The site on cytochrome b5 from Aquirufa poses a mixed chemical problem: a patch of leucine, valine and phenylalanine lies among histidines, with acidic side chains and lysines around it. A binder has to cover the greasy part while accommodating these polar neighbours.

The target sequence is: MKTYTRSQLALRNGQDKPEIWVAFQGLIYDMTESKLWKNGKHYEHWAGQDLTPELADAPHSEKVFEKFIPIGILAV

The starting binder is this nanobody: QVQLQESGGGLVQAGGSLKLSCTASGLTDDIYNMGWFRQIARKKREFVASINGFVDDTNYLDSVKGRFIISRDDAKNTLYLQMNSLKPEDTAVYYCAASGDIFYTLSESKYHYWGQGTQVTVSS

This is the structural model for those sequences.
Amino acid sequence: MKTYTRSQLALRNGQDKPEIWVAFQGLIYDMTESKLWKNGKHYEHWAGQDLTPELADAPHSEKVFEKFIPIGILAV
Amino acid sequence: QVQLQESGGGLVQAGGSLKLSCTASGLTDDIYNMGWFRQIARKKREFVASINGFVDDTNYLDSVKGRFIISRDDAKNTLYLQMNSLKPEDTAVYYCAASGDIFYTLSESKYHYWGQGTQVTVSS
């Protein structure tokens, strides 16, 4: 899988670029077709960001990301 | 907006059963999380059960596991709570809650829509 920087991820917020990407636990997921994101947001969550820290208290979040296929690796 | 309306509460003797309903109306297309919370008198509102339709997952408060069954009828936009083997400690106002946030199921602070509540009273 290709490695992307945080800057490359950040552009895929549905506003700067049409894609909607989010990262979780080192992997990048394409959520463009999901209709979950409006104006770059899904409730308090921003597209184009690493959601790992804010989902630390969400024990079912791993099951959510299993619905999507990872498209890349988030660079350290 | 989403509006939630509970029904099915009432008075029941210990060991009895009740089935609560919660009908959702309004902009319901992307409501994935629905759940039941309860307020026991003089206590903080507590999580009872939830269903996450995005991942097809259910969760229960430990003290109700095996006695309560959450289910959802998507065609009717209706959430149910079948409550069996009721105990006096189950006496509470039961609230229906809903959220479109796909990540959270247990925390009441992440539920954005709430019903008015329905009283369940279990006599000894």

Structures and binding outcomes here are all computed rather than measured, and may be mistaken. Numbering is sequential along each chain and follows no antibody scheme.

In the starting model, the nanobody's CDR3 lays Ile102 and Phe103 on the hydrophobic patch, CDR2 brings Phe54 against target Val64 and Phe68, and Tyr32 of CDR1 meets target Leu36. Each variant is made from the best design so far, the template, and compared with it.

With Asp57Asn in CDR2 and Ile102Tyr in CDR3, the modelled complex seems far more loosely bound. In the template, Asp57 forms a salt bridge with target Lys63, while Ile102 fits among target Leu36, His42 and Val64. The variant cannot be placed reliably. Losing the charge or crowding the patch with a phenol ring could each be responsible.

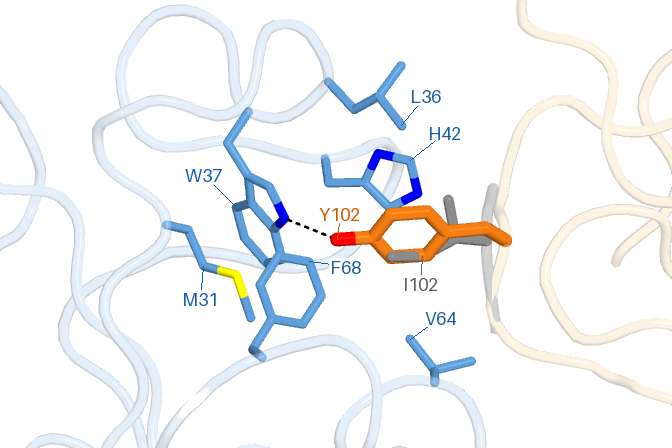
Ile102Tyr, with the old side chain in gray, the new one in orange, and target residues including Leu36, His42 and Val64 in blue. Here and below, any dashes link polar atoms that lie close in one sampled model; some don't hold up in repeat predictions, and the text doesn't count them.

With Tyr32Leu in CDR1 and Asp101Asn in CDR3 installed, the nanobody is predicted to be a much inferior binder. Tyr32 normally rests on target Leu36, and Asp101 lies against target Tyr43 and hydrogen bonds to His45. An amide should ease repulsion from nearby target Glu44, but any such benefit appears outweighed, and no dependable binding geometry emerges.

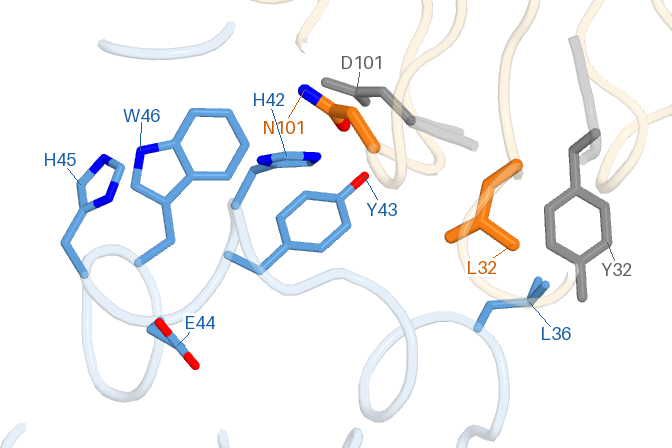
Asp101Asn and Tyr32Leu, with target Leu36, Tyr43, Glu44 and His45.

With Gly100Arg and Lys110Arg in place in CDR3, the prediction is that the nanobody binds the target better. Position 100 gives up a backbone hydrogen bond to target Tyr43, and its arginine only grazes the surface. Position 110 trades a salt bridge with target Glu44 for backbone-mediated hydrogen bonds with Tyr43 and Glu54, while binder His112 gains hydrogen bonds to target Tyr43 and Glu44. The broader reach of a guanidinium at 110 may help, though neither mutation is tested alone. Both enter the template.

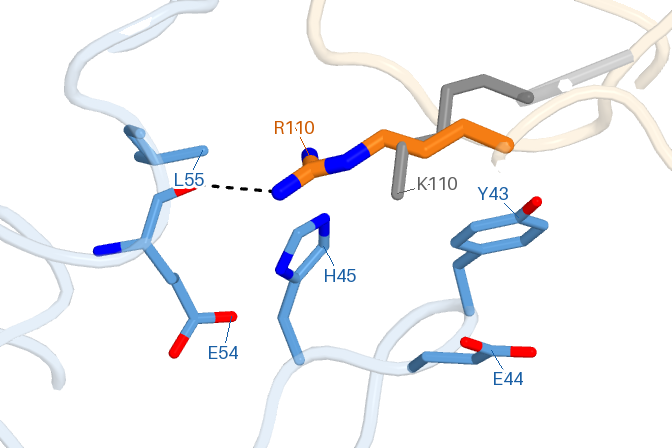
Lys110Arg, with target Tyr43, Glu44 and Glu54.

With Ser99Thr and Asp101Asn in CDR3, the computed complex seems more loosely bound. Thr99 loses the serine's faint contact with target Tyr43, and Asn101 keeps neither the aspartate's packing on that ring nor its hydrogen bond to target His45. Binder Arg110 and His112 also lose their hydrogen bonds to Tyr43, suggesting that this whole polar edge loosens.

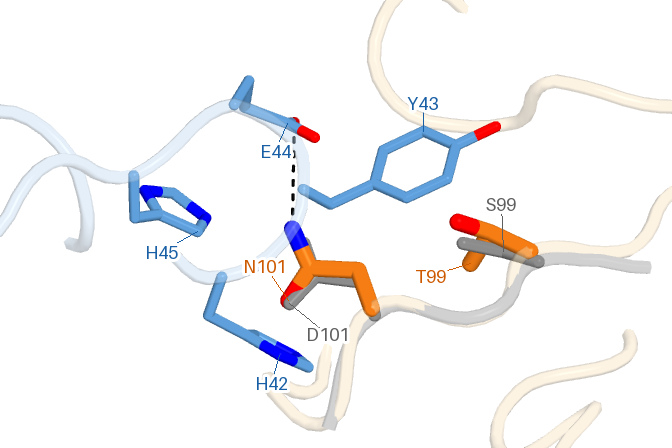
Asp101Asn and Ser99Thr, with target His42, Tyr43, Glu44 and His45.

Carrying Ser99Gly and Asp101Ser, the nanobody is expected to prove a far poorer binder. The model finds no convincing placement for it. Serine is shorter than aspartate and uncharged, so it may serve target Tyr43 and His45 less well, and glycine at 99 could make the loop harder to order.

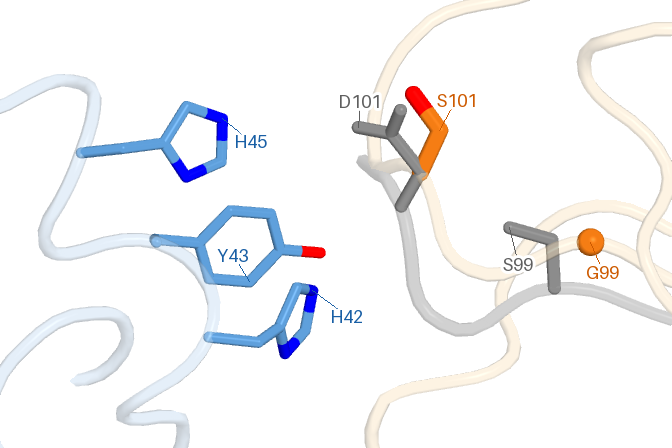
Asp101Ser and Ser99Gly, with target His42, Tyr43 and His45.

With Ser99Thr alone, the nanobody plausibly binds about the same, as modelled. Either side chain merely brushes target Tyr43. Binder Arg110 gains a salt bridge with target Asp57, while binder His112 loses its hydrogen bond to target Glu44. The template keeps serine, but since threonine is tolerated, Asp101Asn is the likely cause of the loss when the two are combined.

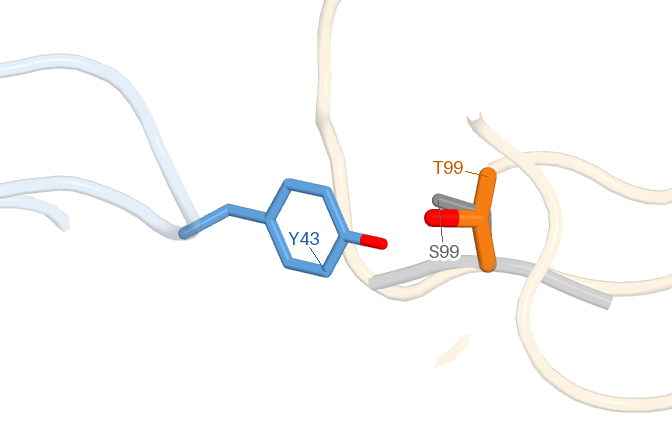
Ser99Thr beside target Tyr43.

With Leu106Phe in CDR3, the predicted complex seems about as tightly bound as before. The ring lies on target Pro59 just as leucine does, and binder Arg110 again pairs with target Asp57. The larger side chain finds no additional partner, so Leu106 stays.

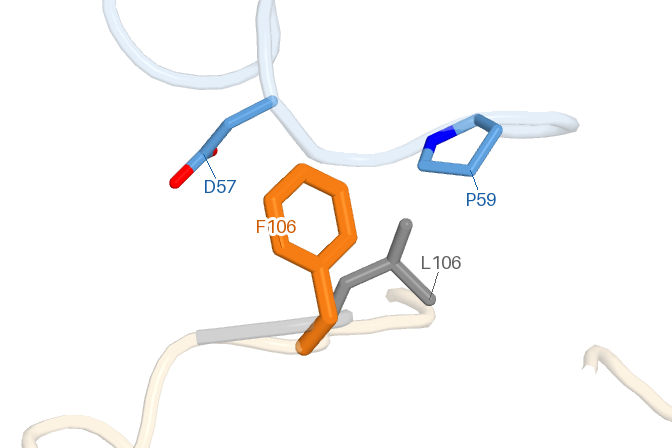
Leu106Phe, with target Asp57 and Pro59.

With Leu106Ile installed, the nanobody is predicted to be a roughly equivalent binder. Isoleucine, branched closer to the backbone, no longer holds contact with target Pro59. That this costs so little suggests the contact is peripheral. The template is unchanged.

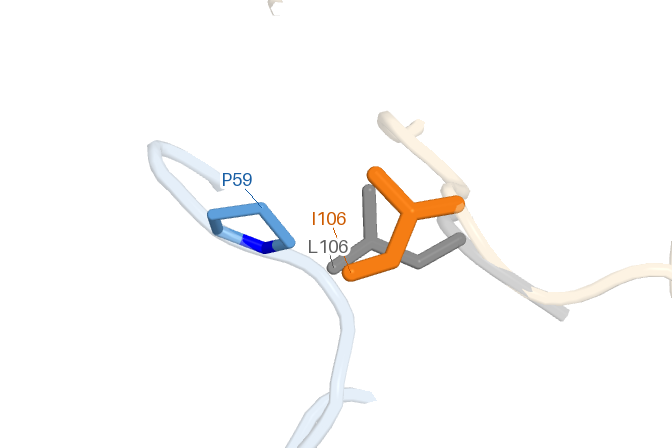
Leu106Ile beside target Pro59.

With Phe54Tyr in CDR2 and Asp101Tyr in CDR3, the nanobody is expected to bind far worse. Phe54 ordinarily nestles among target Leu36, Val64, Lys67 and Phe68, where an added hydroxyl might be buried without a partner. Tyrosine at 101 puts a bulky ring in place of the carboxylate that engages target His45. No trustworthy pose is available to separate these explanations.

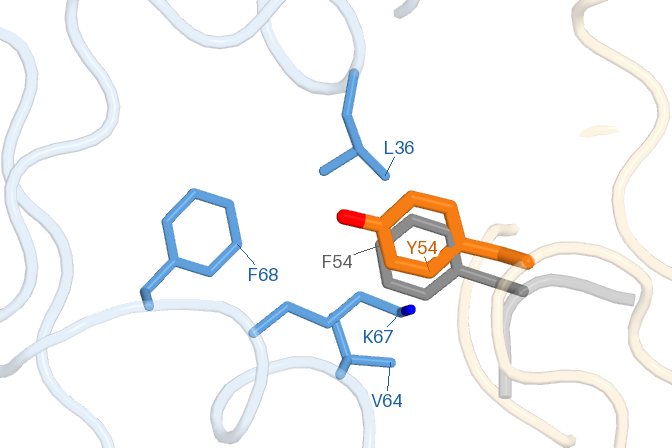
Phe54Tyr, with target Leu36, Val64, Lys67 and Phe68.

With Ser99Trp and Asp101Ser, the modelled complex seems much more loosely bound. Trp99 packs against target Glu44 and hydrogen bonds to it, and Ser101 preserves a hydrogen bond to target His45. Target Tyr43, however, loses its contacts with binder positions 101, 110 and 112. The new interactions, including a salt bridge from Arg110 to target Asp57, apparently cannot pay for releasing that tyrosine.

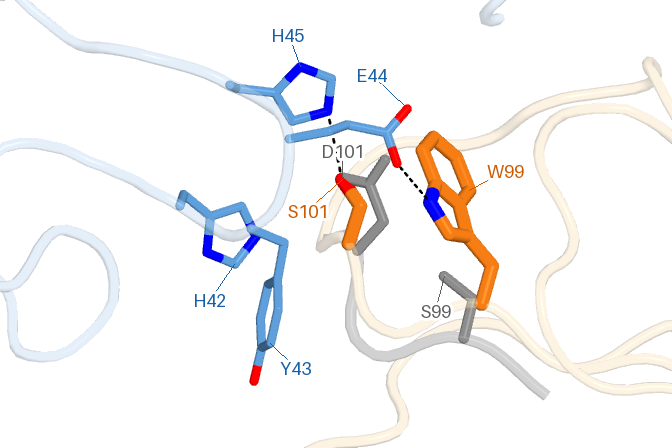
Asp101Ser and Ser99Trp, with target His42, Tyr43, Glu44 and His45.

With Phe54Ile and Arg110Asp installed, the nanobody is computed to be an inferior binder. Ile54 only skims target Lys67, abandoning the ring's hydrophobic contacts. Asp110 loses the arginine's hydrogen bonds and brings negative charge toward an acidic part of the target. The nanobody shifts, with its Tyr32 and Phe103 now meeting target His42. Either mutation could account for the decline.

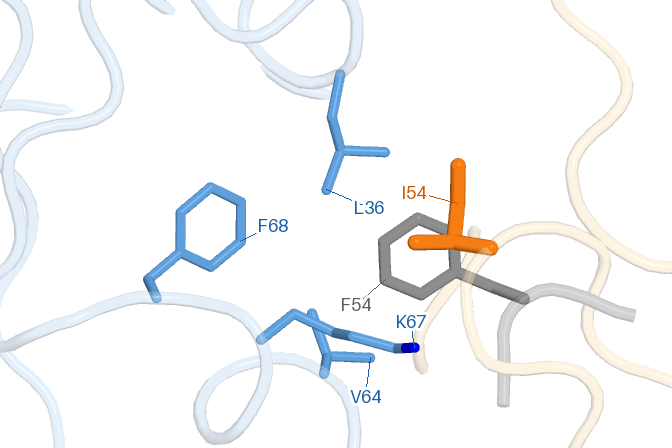
Phe54Ile, with target Leu36, Val64, Lys67 and Phe68.

With Thr105Ser and His112Gly in place in CDR3, the model suggests that the nanobody binds better. Thr105 has no stable contact in this template, and neither does the serine. Gly112 gives up the histidine's hydrogen bonds to target Tyr43 and Glu44, while binder Asp101 gains packing against target His45. These contacts do not readily explain the improvement; perhaps the smaller residues let the loop settle more comfortably. Both mutations are carried forward.

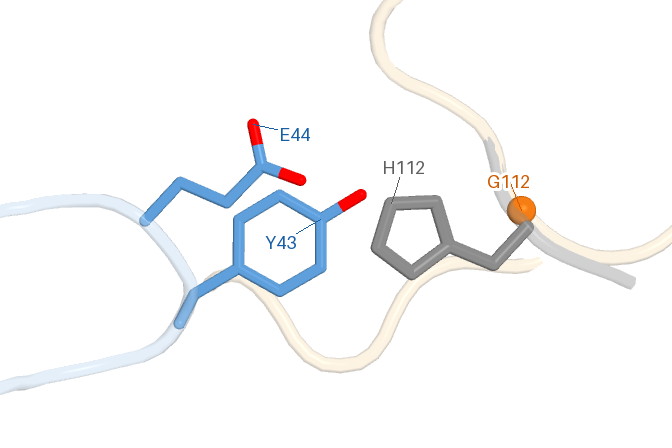
His112Gly, with target Tyr43 and Glu44.

With Val55Asp in CDR2, the predicted complex seems far more loosely bound. Valine lies against target Lys63 and Val64, and the aspartate variant has no well-defined docking. Although the nearby lysine might seem to invite an acid, this position probably needs nonpolar contact, and stripping water from a carboxylate there would be costly.

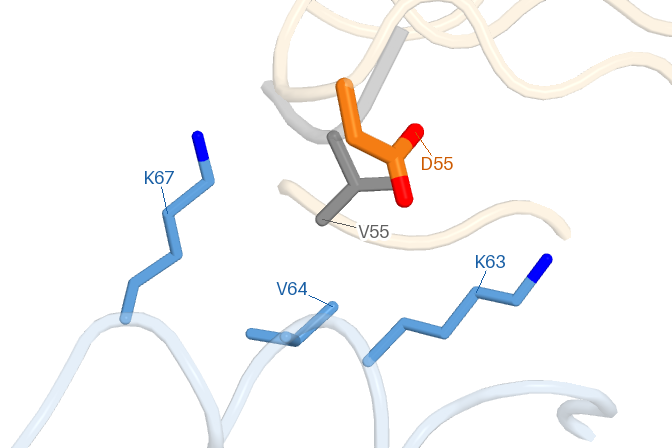
Val55Asp laid onto the template's pose, with target Lys63, Val64 and Lys67.

Bearing Asp57Gly in CDR2 and Phe103Pro in CDR3, the nanobody is expected to prove a greatly inferior binder. Glycine removes the carboxylate that pairs with target Lys63. Proline removes the ring seated among target His45, Leu55, Val64 and Phe65, and also constrains the backbone. The resulting pose is too uncertain to apportion the damage.

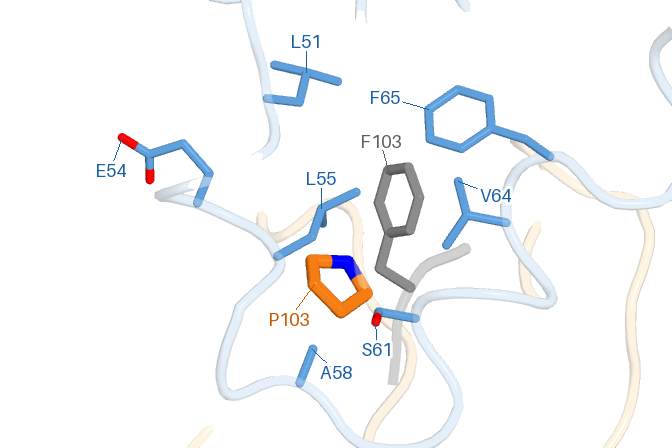
Phe103Pro, with target residues including Leu55, Val64 and Phe65.

With Tyr32Met and Phe103Leu in place, the nanobody is predicted to bind much worse. Both replacements are hydrophobic, yet the model cannot settle on a complex. Greasiness alone may be insufficient: a flat ring could be needed against target Leu36, in the hollow by target Leu55 and Phe65, or in both places.

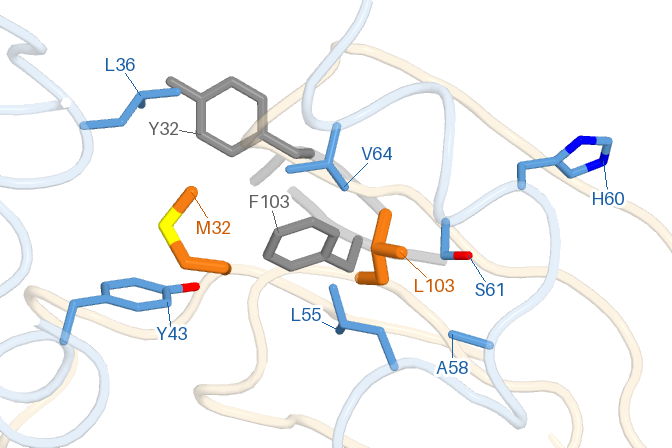
Phe103Leu and Tyr32Met, with target residues including Leu36, Leu55 and Val64.

With Tyr104Phe in CDR3, the computed complex seems more tightly bound. The ring rests on target Pro59 and His60 with or without its hydroxyl. Meanwhile binder Phe103 gains contact with target Ser61, and binder Arg110 forms a salt bridge with target Glu44. The hydroxyl has no steady hydrogen bond to the target in the template, so removing it may lower the cost of burying the ring. The mutation is kept.

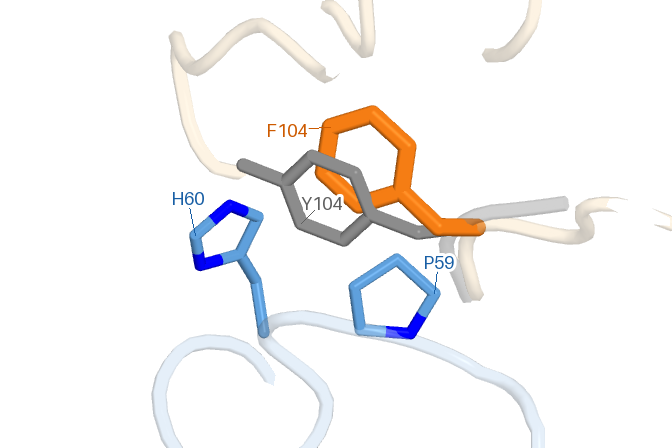
Tyr104Phe, with target Pro59 and His60.

The best design overall combines Gly100Arg, Tyr104Phe, Thr105Ser, Lys110Arg and His112Gly. It is predicted to bind far better than the starting nanobody, with a confidently modelled interface.

Its sequence is: QVQLQESGGGLVQAGGSLKLSCTASGLTDDIYNMGWFRQIARKKREFVASINGFVDDTNYLDSVKGRFIISRDDAKNTLYLQMNSLKPEDTAVYYCAASRDIFFSLSESRYGYWGQGTQVTVSS

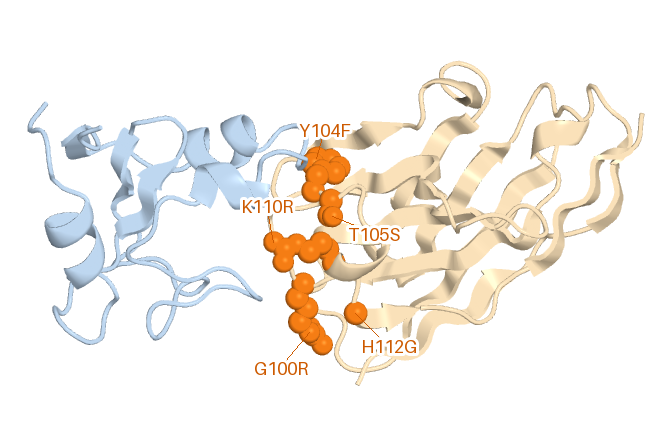
The whole final complex, with the target in pale blue, the binder in pale orange, and side chains that differ from the start as orange spheres.

For this target, the predictions favor a closely fitted hydrophobic core. Binder Phe54, Val55, Ile102 and Phe103, flanked by Tyr32, cover the surface around target Leu36, Leu55 and Val64, while Phe104 lies on target Pro59 and His60. The clearest preferences are valine over aspartate at 55 and phenylalanine over tyrosine at 104; the others rest on paired mutations.

Around that core, they favor aspartate at binder 101 for target Tyr43 and His45 and, more tentatively, aspartate at 57 for target Lys63 and arginine at 110 near target Glu44. Binder position 106 accepts other hydrophobic side chains, 99 tolerates threonine, and 105 and 112 can be small. The changes to avoid, by these predictions, are putting charge or hydroxyls into the hydrophobic core, trading its aromatic rings for aliphatic side chains, and giving up the carboxylate at 101.